Tuning a minibinder against an SDR family oxidoreductase

The target is an oxidoreductase of the short-chain dehydrogenase/reductase (SDR) family, from Mesoaciditogaceae. Its site spans several helices and nearby loops, mixing hydrophobic side chains with charged ones.

Target sequence: MKFKDKVVLITGAASGIGLATAKKFIEAGAVVAACDVNEDKLDEAKKSFGLKYKTYKMDVTEVDSVKAVVDEIVKELGRIDVLVNDAGAVKDKGLLENSDEDFDFTVDVNLKGTYNVTKAVMKYMVNQNAGNVVNVSSIVGVYGSVKQSAYSSAKAGVNILAKVWAKEFARYGIRVNSIAPGYVRTPLIANLSKEKIDEIKSRTALGRLAEPLEIANVILFLASDEASYITGQIIGVDGGMVM

Starting minibinder, 77 residues: SQYYYSMLDVDQFDLDDEKDVNYLELFVIDYKGFLAGDGDDEEAEPRARAEASLAALRAKAEARGSALARRLAPYLD

Predicted structure:
């Protein structure tokens, strides 16, 4: 199994891309330290994914809690081989309608949360002289999108942090990359209007939304030894979408 | 939002298509996770839609009976 006995910490693991990624890592033989704010969704996923889906309540914006939870994961599982930073939040508002509170929240979850978790995990990866970090960004972090000042800037920051950390930690054999997904068919996106779905498809060279498992496949590849010469990269996973 | 759960149109999904079954496996986990939480008055309608969606999917999977459709059963239990 490609990830046999590897320990993979995933933030945002209870839904969306994080949930699909956890499934793929477990099928590949990993133990997943599944971190999310929503304990009920974590518990439900554990019923389906079994004993290799280890659940930890974590709010990535709470620095002391993040540190304590990461320390607990290492105490219980021995190491962290892969970090997937997928926790995120979005509150779409135009610049003039966006509250300062909503801006701060979006930056705190997406950017500061990625920083908090990576800092807590990286000290262990340095001691291991081994690790792989994958940041889940977005195509809007590369191109920007209307009504997404906070989300777009936070995801651009997540992209650049992958380059900073790749340079800083390469001497320890640690690789750090960012992926920038386009539109992904998640359970909650099922309610977009037909008109909105058709607009997305028309702007996407592949003519469809990505499946969550297609994004997960790229995350697994980047975390694998097959990607041994890939670090510091921002990799679009967007079906050729025109922004 | 966290509380927005639409009614699933089960007729849009092909239980002989692995991509659709993969999507529905994640769908079921998400909807059951929502239903496992405590509800409030604002969640009554989305909770009813989530329950109806899972029931409709369960019925479709039972009626189809294929190997791929049966892959949904552990998730629906």
């Amino acid at each position: 199994m490609k990830f046999k006995d590897k320990v993979v910490l995933i933030t945002g693991a209870a839904s969306g891309i994080g949930l699909a990624t956890a499934k793929k890592f477990i099928e590949a033989g990993a133990v997943v330290a599944a971190c999310d704010v929503n304990e009920d969704k974590l518990d439900e996923a554990k019923k389906s994914f079994g004993l290799k889906y280890k659940t930890y309540k974590m709010d990535v914006t709470e620095v002391d809690s993040v540190k304590a939870v990461v320390d607990e994961i290492v105490k219980e599982l021995g190491r962290i081989d892969v970090l997937v930073n997928d926790a995120g939040a979005v509150k779409d508002k135009g610049l003039l309608e966006n509250s300062d509170e909503d801006f701060d929240f979006t930056v705190d979850v997406n950017l500061k949360g990625t920083y908090n978790v990576t800092k807590a995990v990286m000290k262990y990866m340095v001691n291991q002289n081994a690790g792989n970090v994958v940041n889940v960004s977005s195509i809007v972090g590369v191109y920007g999108s209307v009504k997404q000042s906070a989300y777009s800037s936070a995801k651009a920051g997540v992209n650049i942090l992958a380059k900073v950390w790749a340079k800083e930690f390469a001497r320890y054999g640690i690789r750090v990359n960012s992926i920038a997904p386009g539109y992904v068919r998640t359970p909650l996106i099922a309610n977009l209007s037909k008109e909105k779905i058709d607009e997305i498809k028309s702007r996407t060279a592949l003519g469809r939304l990505a499946e969550p498992l297609e994004i997960a496949n790229v995350i697994l590849f980047l975390a694998s030894d097959e990607a041994s010469y890939i670090t510091g990269q921002i990799i679009g996973v967007d079906g050729g979408m025109v922004m | 939002s966290q509380y927005y759960y639409s009614m699933l149109d089960v007729d849009q999904f092909d239980l002989d298509d692995e991509k659709d079954v993969n999507y529905l496996e994640l769908f079921v986990i998400d909807y059951k996770g929502f239903l496992a939480g405590d509800g409030d008055d604002e969640e009554a309608e989305p909770r009813a839609r989530a329950e109806a969606s899972l029931a409709a999917l369960r019925a479709k999977a039972e009626a189809r009976g294929s190997a791929l459709a049966r892959r949904l059963a552990p998730y629906l239990d």

Every structure and binding outcome here is a prediction, with no measurement behind it. Each step makes substitutions in the reference, meaning the best binder so far.

1. D20G, L26I and F34V replace a salt bridge to target R185, a leucine against target L19, A20 and P212, and a ring grazing target K41. Is predicted binding more or less avid? Far less avid. No reliable bound arrangement emerges. Glycine and beta-branched residues may strain the binder's first helix, though the blame cannot be divided.

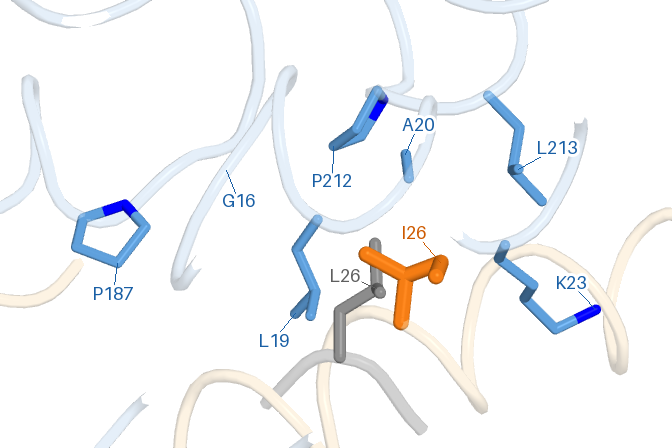
L26I near target L19, A20 and P212, with the old side chain gray, the new one orange and target residues blue. In every panel, a dashed line is a polar contact in that particular model; the text goes by what most predictions agree on, which may be fewer bonds.

2. Y23L, F27Y and D30N alter residues that respectively rest on target R185 and T186, brush P187, and pair with K41. Gain, loss or wash? A predicted loss. Binder Y27 and N30 find hydrogen bonds to the target backbone, but target K41 loses its salt bridge and its hydrogen bond from binder Y5, which may cost more.

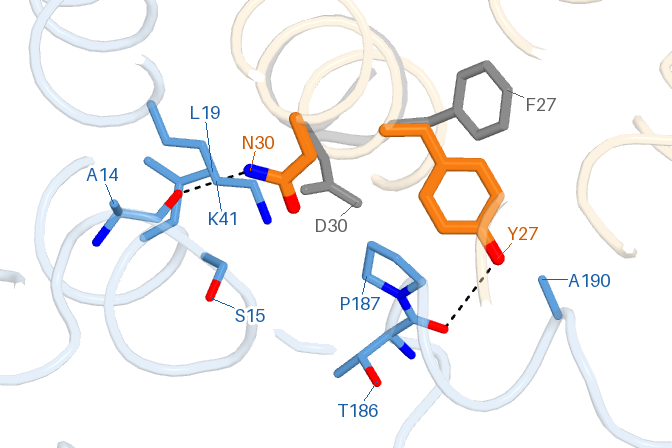
D30N and F27Y near target A14, K41, T186 and P187.

3. Y4L, D30Y and Y75W change the binder's contacts with target N191, K41 and S48, respectively. Do they make it stickier? No, far less sticky in the prediction. The binder cannot be placed with confidence, perhaps partly because a bulky, neutral ring replaces the charge facing target K41.

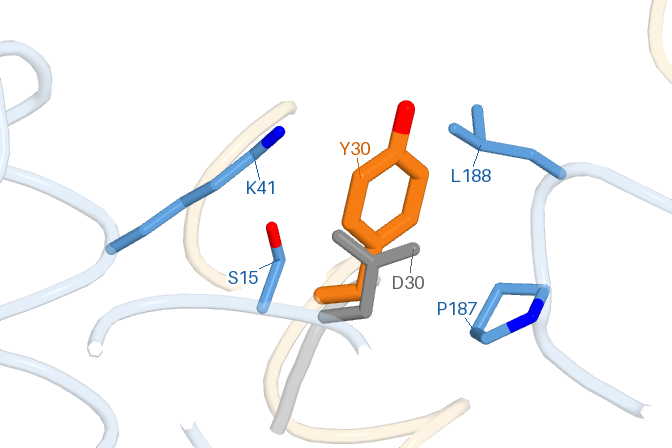
D30Y near target S15, K41 and P187.

4. F13Y, D30Y and G33A affect a light touch on target R185, the bridge to K41, and a glycine skimming target D40, K41 and E44. Does predicted binding survive intact? No, it weakens. Binder Y30 hydrogen bonds to the backbone of target G16, but the binder shifts and its D20 loses target R185. The new contacts apparently cannot repay the lost salt bridges.

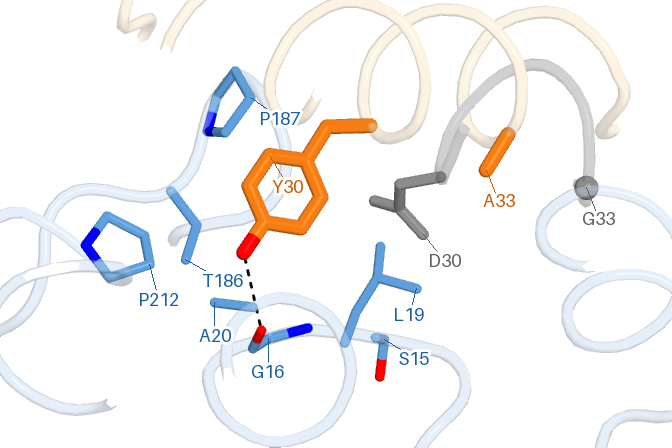
D30Y and G33A with target G16, L19, P187 and P212.

5. D20P, L26W, I29V and A36L replace the partner of target R185, two residues lying on target L19, and an alanine grazing target D40. Does predicted binding drop? Yes, steeply. No convincing complex forms. Proline removes a charge, tryptophan may crowd the interface, and valine may underfill it.

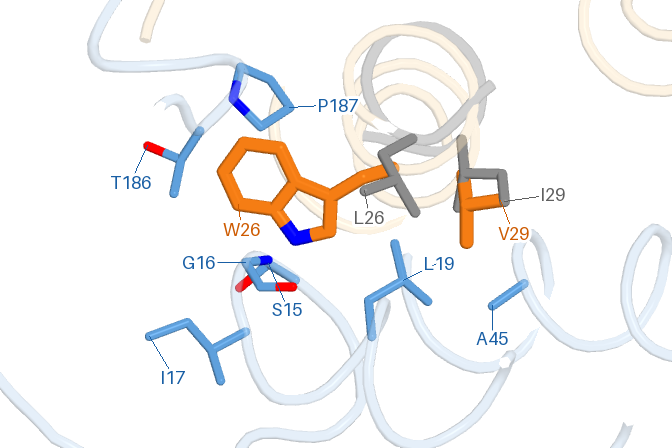
L26W and I29V, overlaid on the reference's pose, near target G16, L19 and A45.

6. Y4N and Y75W swap tyrosines resting on target N191 and S48. Is this variant expected to bind more or less avidly? Less avidly. Binder W75 reaches target F49 as well as S48, but binder I29 leaves S48, and N4 only brushes target N191. The larger ring may simply redistribute packing while the loop gives some up.

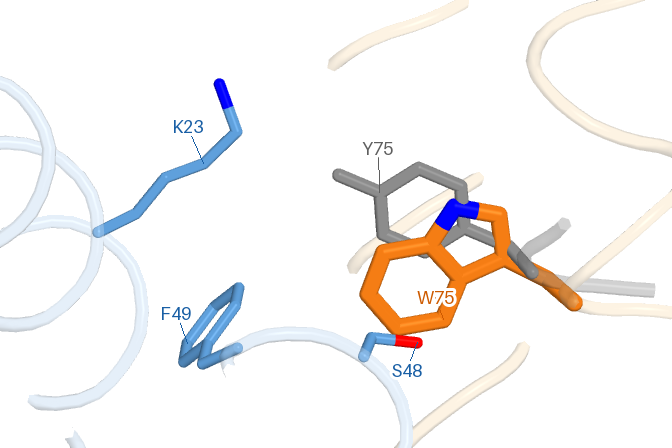
Y75W near target K23, S48 and F49.

7. Q2N, F13M, L26P and D30E change two loop residues with little or no target contact, the leucine on target L19 and A20, and the partner of target K41. Gain, loss or wash? A large predicted loss. The binder has no dependable placement. Proline in mid-helix is a natural suspect, since it breaks backbone hydrogen bonding.

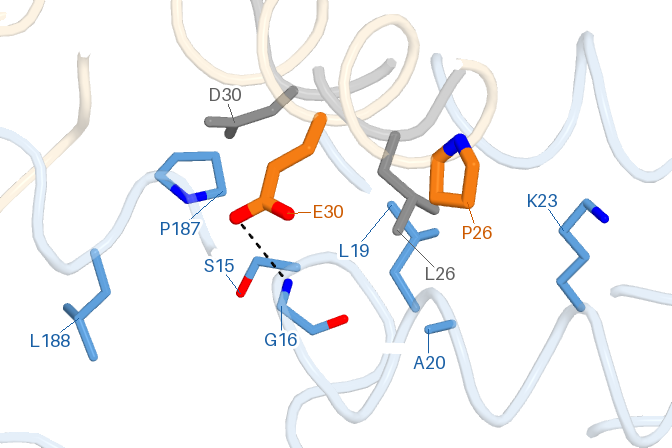
D30E and L26P near target L19, A20 and P187.

8. D30M and K32Y replace the residues that form salt bridges with target K41 and E44. Is the modelled binder stickier? No, much less sticky. Its position becomes uncertain, plausibly because neutral side chains cannot supply the opposite charges that help orient the helix.

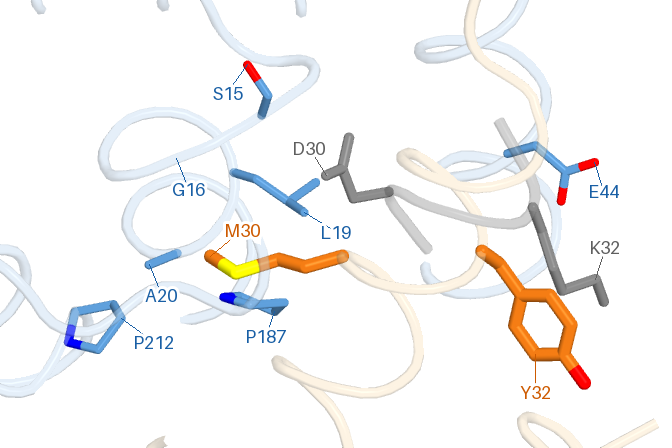
D30M and K32Y with target L19, E44 and P187.

9. Y4Q and S6Q change a tyrosine leaning on target N191 and a serine hydrogen bonded to it. Does predicted binding survive intact? Yes, and it improves, making this the reference. Binder Q6 now lies against target N191, Q4 grazes target L188 and N191, and binder K19 meets target E211. Long, polar glutamines may suit this edge of the site.

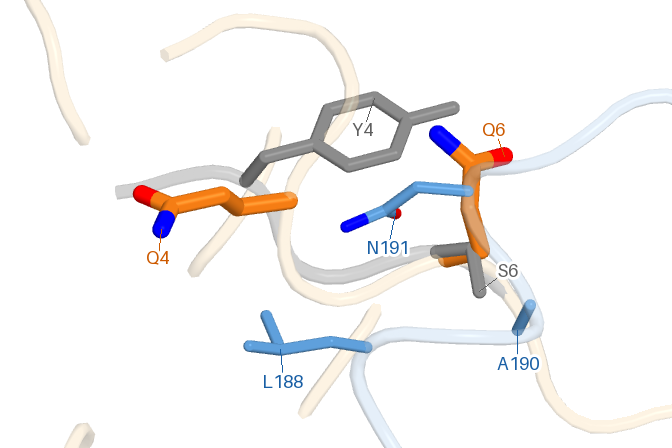
S6Q and Y4Q near target L188, A190 and N191.

10. Q4P, E25L, L26I and K32L alter a glancing contact with target N191, the leucine on target L19, and salt bridges to target K23 and E44. Does predicted binding drop? Yes, sharply. No trustworthy complex results. Losing both charge pairs could explain this, as could the changed branching at binder position 26.

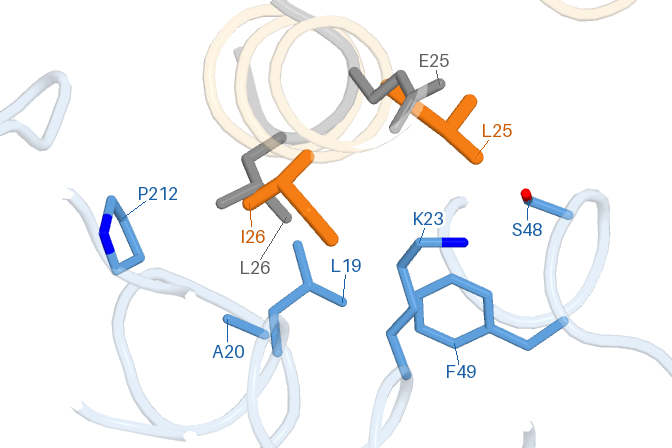
L26I and E25L near target L19, A20 and K23.

11. Y23F, F27V and R64V replace a tyrosine on target R185, T186 and P187, a ring on P187, and an arginine with no lasting target contact. More or less avid? About equally avid, as computed, so the reference stays. Binder F23 keeps target R185 and T186, and V27 keeps P187, suggesting that the hydroxyl at 23 and the ring at 27 are dispensable.

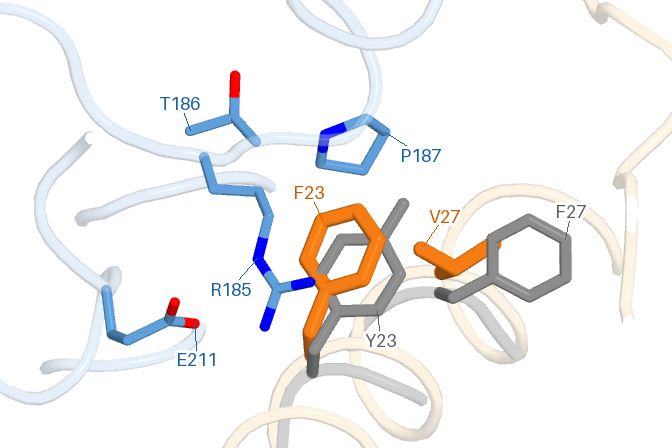
Y23F and F27V near target R185, T186 and P187.

12. N22D, Y23F and F27V change an asparagine against target L213 and the same two rings on the target's R185 to P187 stretch. Gain, loss or wash? A predicted gain, and all three carry forward. Binder D22 keeps target L213, while F23 spans that stretch and reaches P212. Binder L8 and Y31 settle on target P187 as D30 leaves it, and binder M7 makes a backbone hydrogen bond to target N191. The difference from step 11 could reflect adding D22, keeping R64, or both.

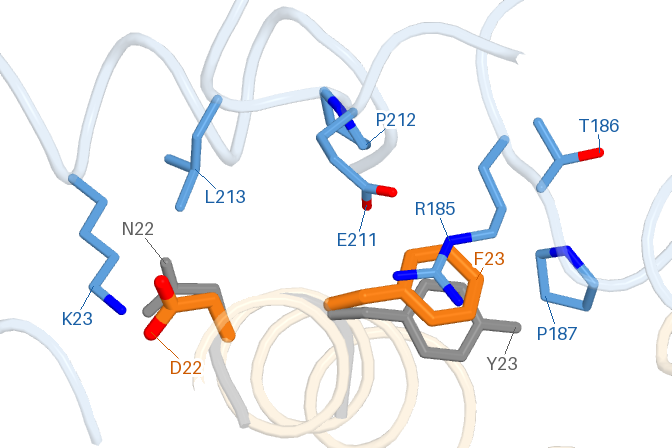
Y23F and N22D near target R185, P187, P212 and L213.

13. M7R, L8V, D22Q and F34W involve residues that respectively bond to target N191, rest on P187, lean on L213 and graze K41. Is the binder stickier? No, it is predicted to be far less sticky. Binder Q22 and W34 keep similar contacts, but R7 loses the backbone bond and V8 has no lasting contact. A loosened binder loop may be responsible.

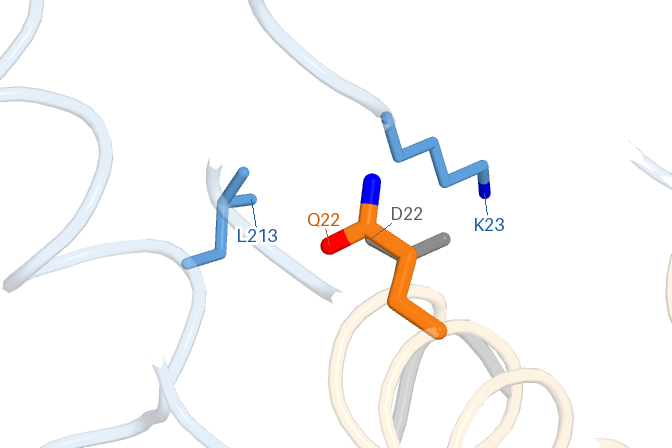
D22Q near target K23 and L213.

14. F13Y, K19T, E43T and D77N change a ring brushing target R185 and A190, a lysine near target R208 with a backbone hydrogen bond to R185, and two residues off the interface. Does predicted binding survive intact? Yes, and it improves, so this becomes the reference. Binder T19 sits against target E211, and binder Q6 hydrogen bonds to target N191. Reduced repulsion may help, since the lysine is gone and binder R71 no longer lies near target K23.

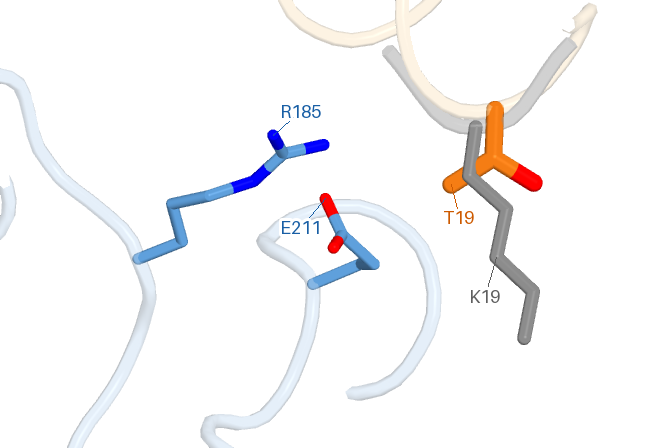
K19T near target R185 and E211.

15. F23N, L26E, V27T and K32I replace three hydrophobic residues covering target P212, L19 and P187, plus the bridge to target E44. Does predicted binding drop? Yes, a long way. No clear binding mode remains, probably in part because burying polar groups against this nonpolar surface is costly.

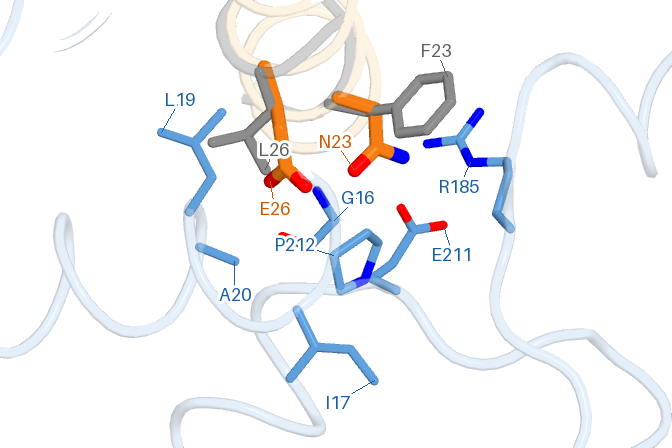
L26E and F23N, overlaid on the reference's pose, near target L19, A20, R185 and P212.

16. Q12L and F34L swap residues that only skim target A190 and K41. More or less avid? Far less avid, by prediction. Binder L34 still skims K41, while L12 makes no lasting contact. Binder Q6, M7 and L8 lose their holds on target L188, N191 and P187, respectively. The substituted residues' own contacts explain little, so the effect may run through the loop's shape.

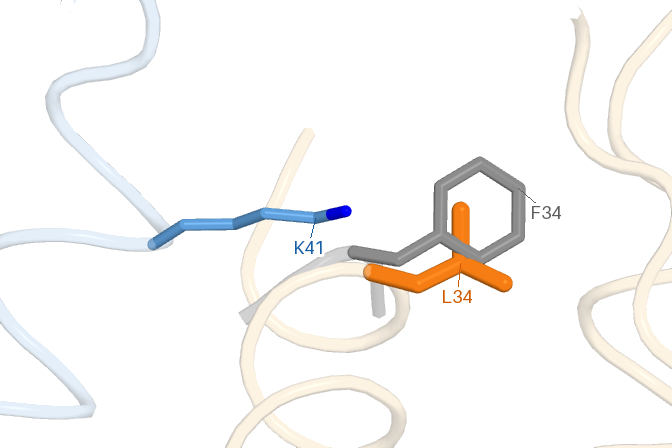
F34L near target K41.

17. Y5F, D22K, L26Q and V27R alter a hydrogen bond to target K41 and packing against target L213, L19 and P187. Gain, loss or wash? A heavy predicted loss. The binder finds no well-defined position. Polar side chains likely suit the hydrophobic patch poorly, and added positive charge may repel the site's lysines and arginines.

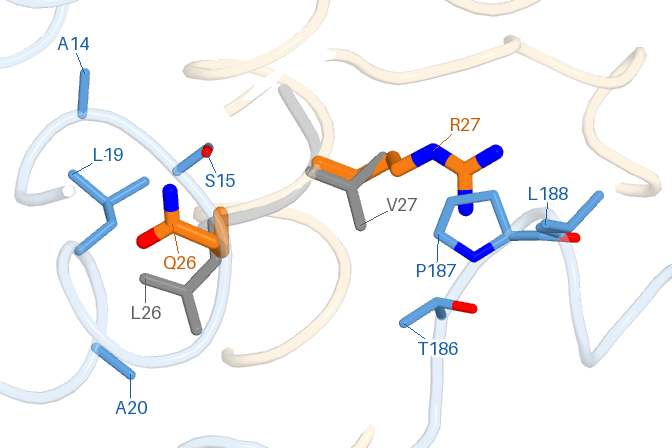
L26Q and V27R, overlaid on the reference's pose, near target L19, A20 and P187.

The best design comes from step 14 and is predicted to bind far better than the start. It carries Y4Q, S6Q, F13Y, K19T, N22D, Y23F, F27V, E43T and D77N.

Final sequence: SQYQYQMLDVDQYDLDDETDVDFLELVVIDYKGFLAGDGDDETAEPRARAEASLAALRAKAEARGSALARRLAPYLN

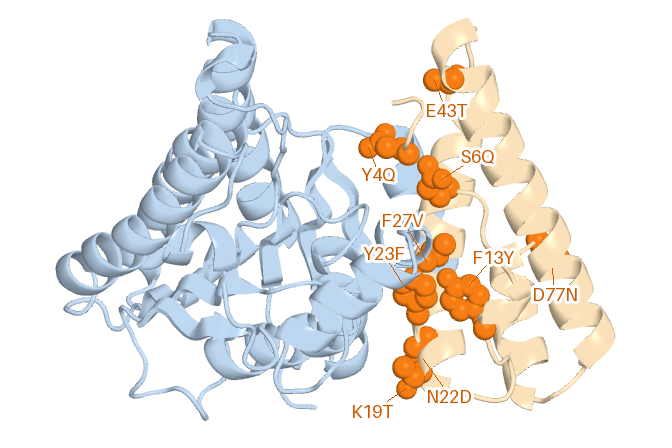
The final complex, with the target pale blue, the binder pale orange and side chains that differ from the start as orange spheres.

What does this target want? Because the substitutions come in groups, lessons about single positions are inferences. The predictions favor a hydrophobic face on the binder's first helix: F23 across target R185 to P187 and P212, L26 on target L19, A20 and L213, and I29 on target L19, A45, S48 and F49. A small valine suffices at binder position 27, sharing target P187 with binder Y31.

Around that face, they favor complementary charges, with binder D20, E25, D30 and K32 meeting target R185, K23, K41 and E44, respectively. The best design also has a neutral threonine at 19, aspartate at 22 and Y75 against target S48. Its N-terminal loop stays close, with Y5 hydrogen bonded to target K41, Q6 and M7 to target N191, and L8 resting on target P187.

The predictions disfavor combinations that replace binder L26, remove salt bridges, put proline in the first helix or make its hydrophobic face polar. Even lightly touching residues deserve care, since changing them can go along with losing the loop's contacts.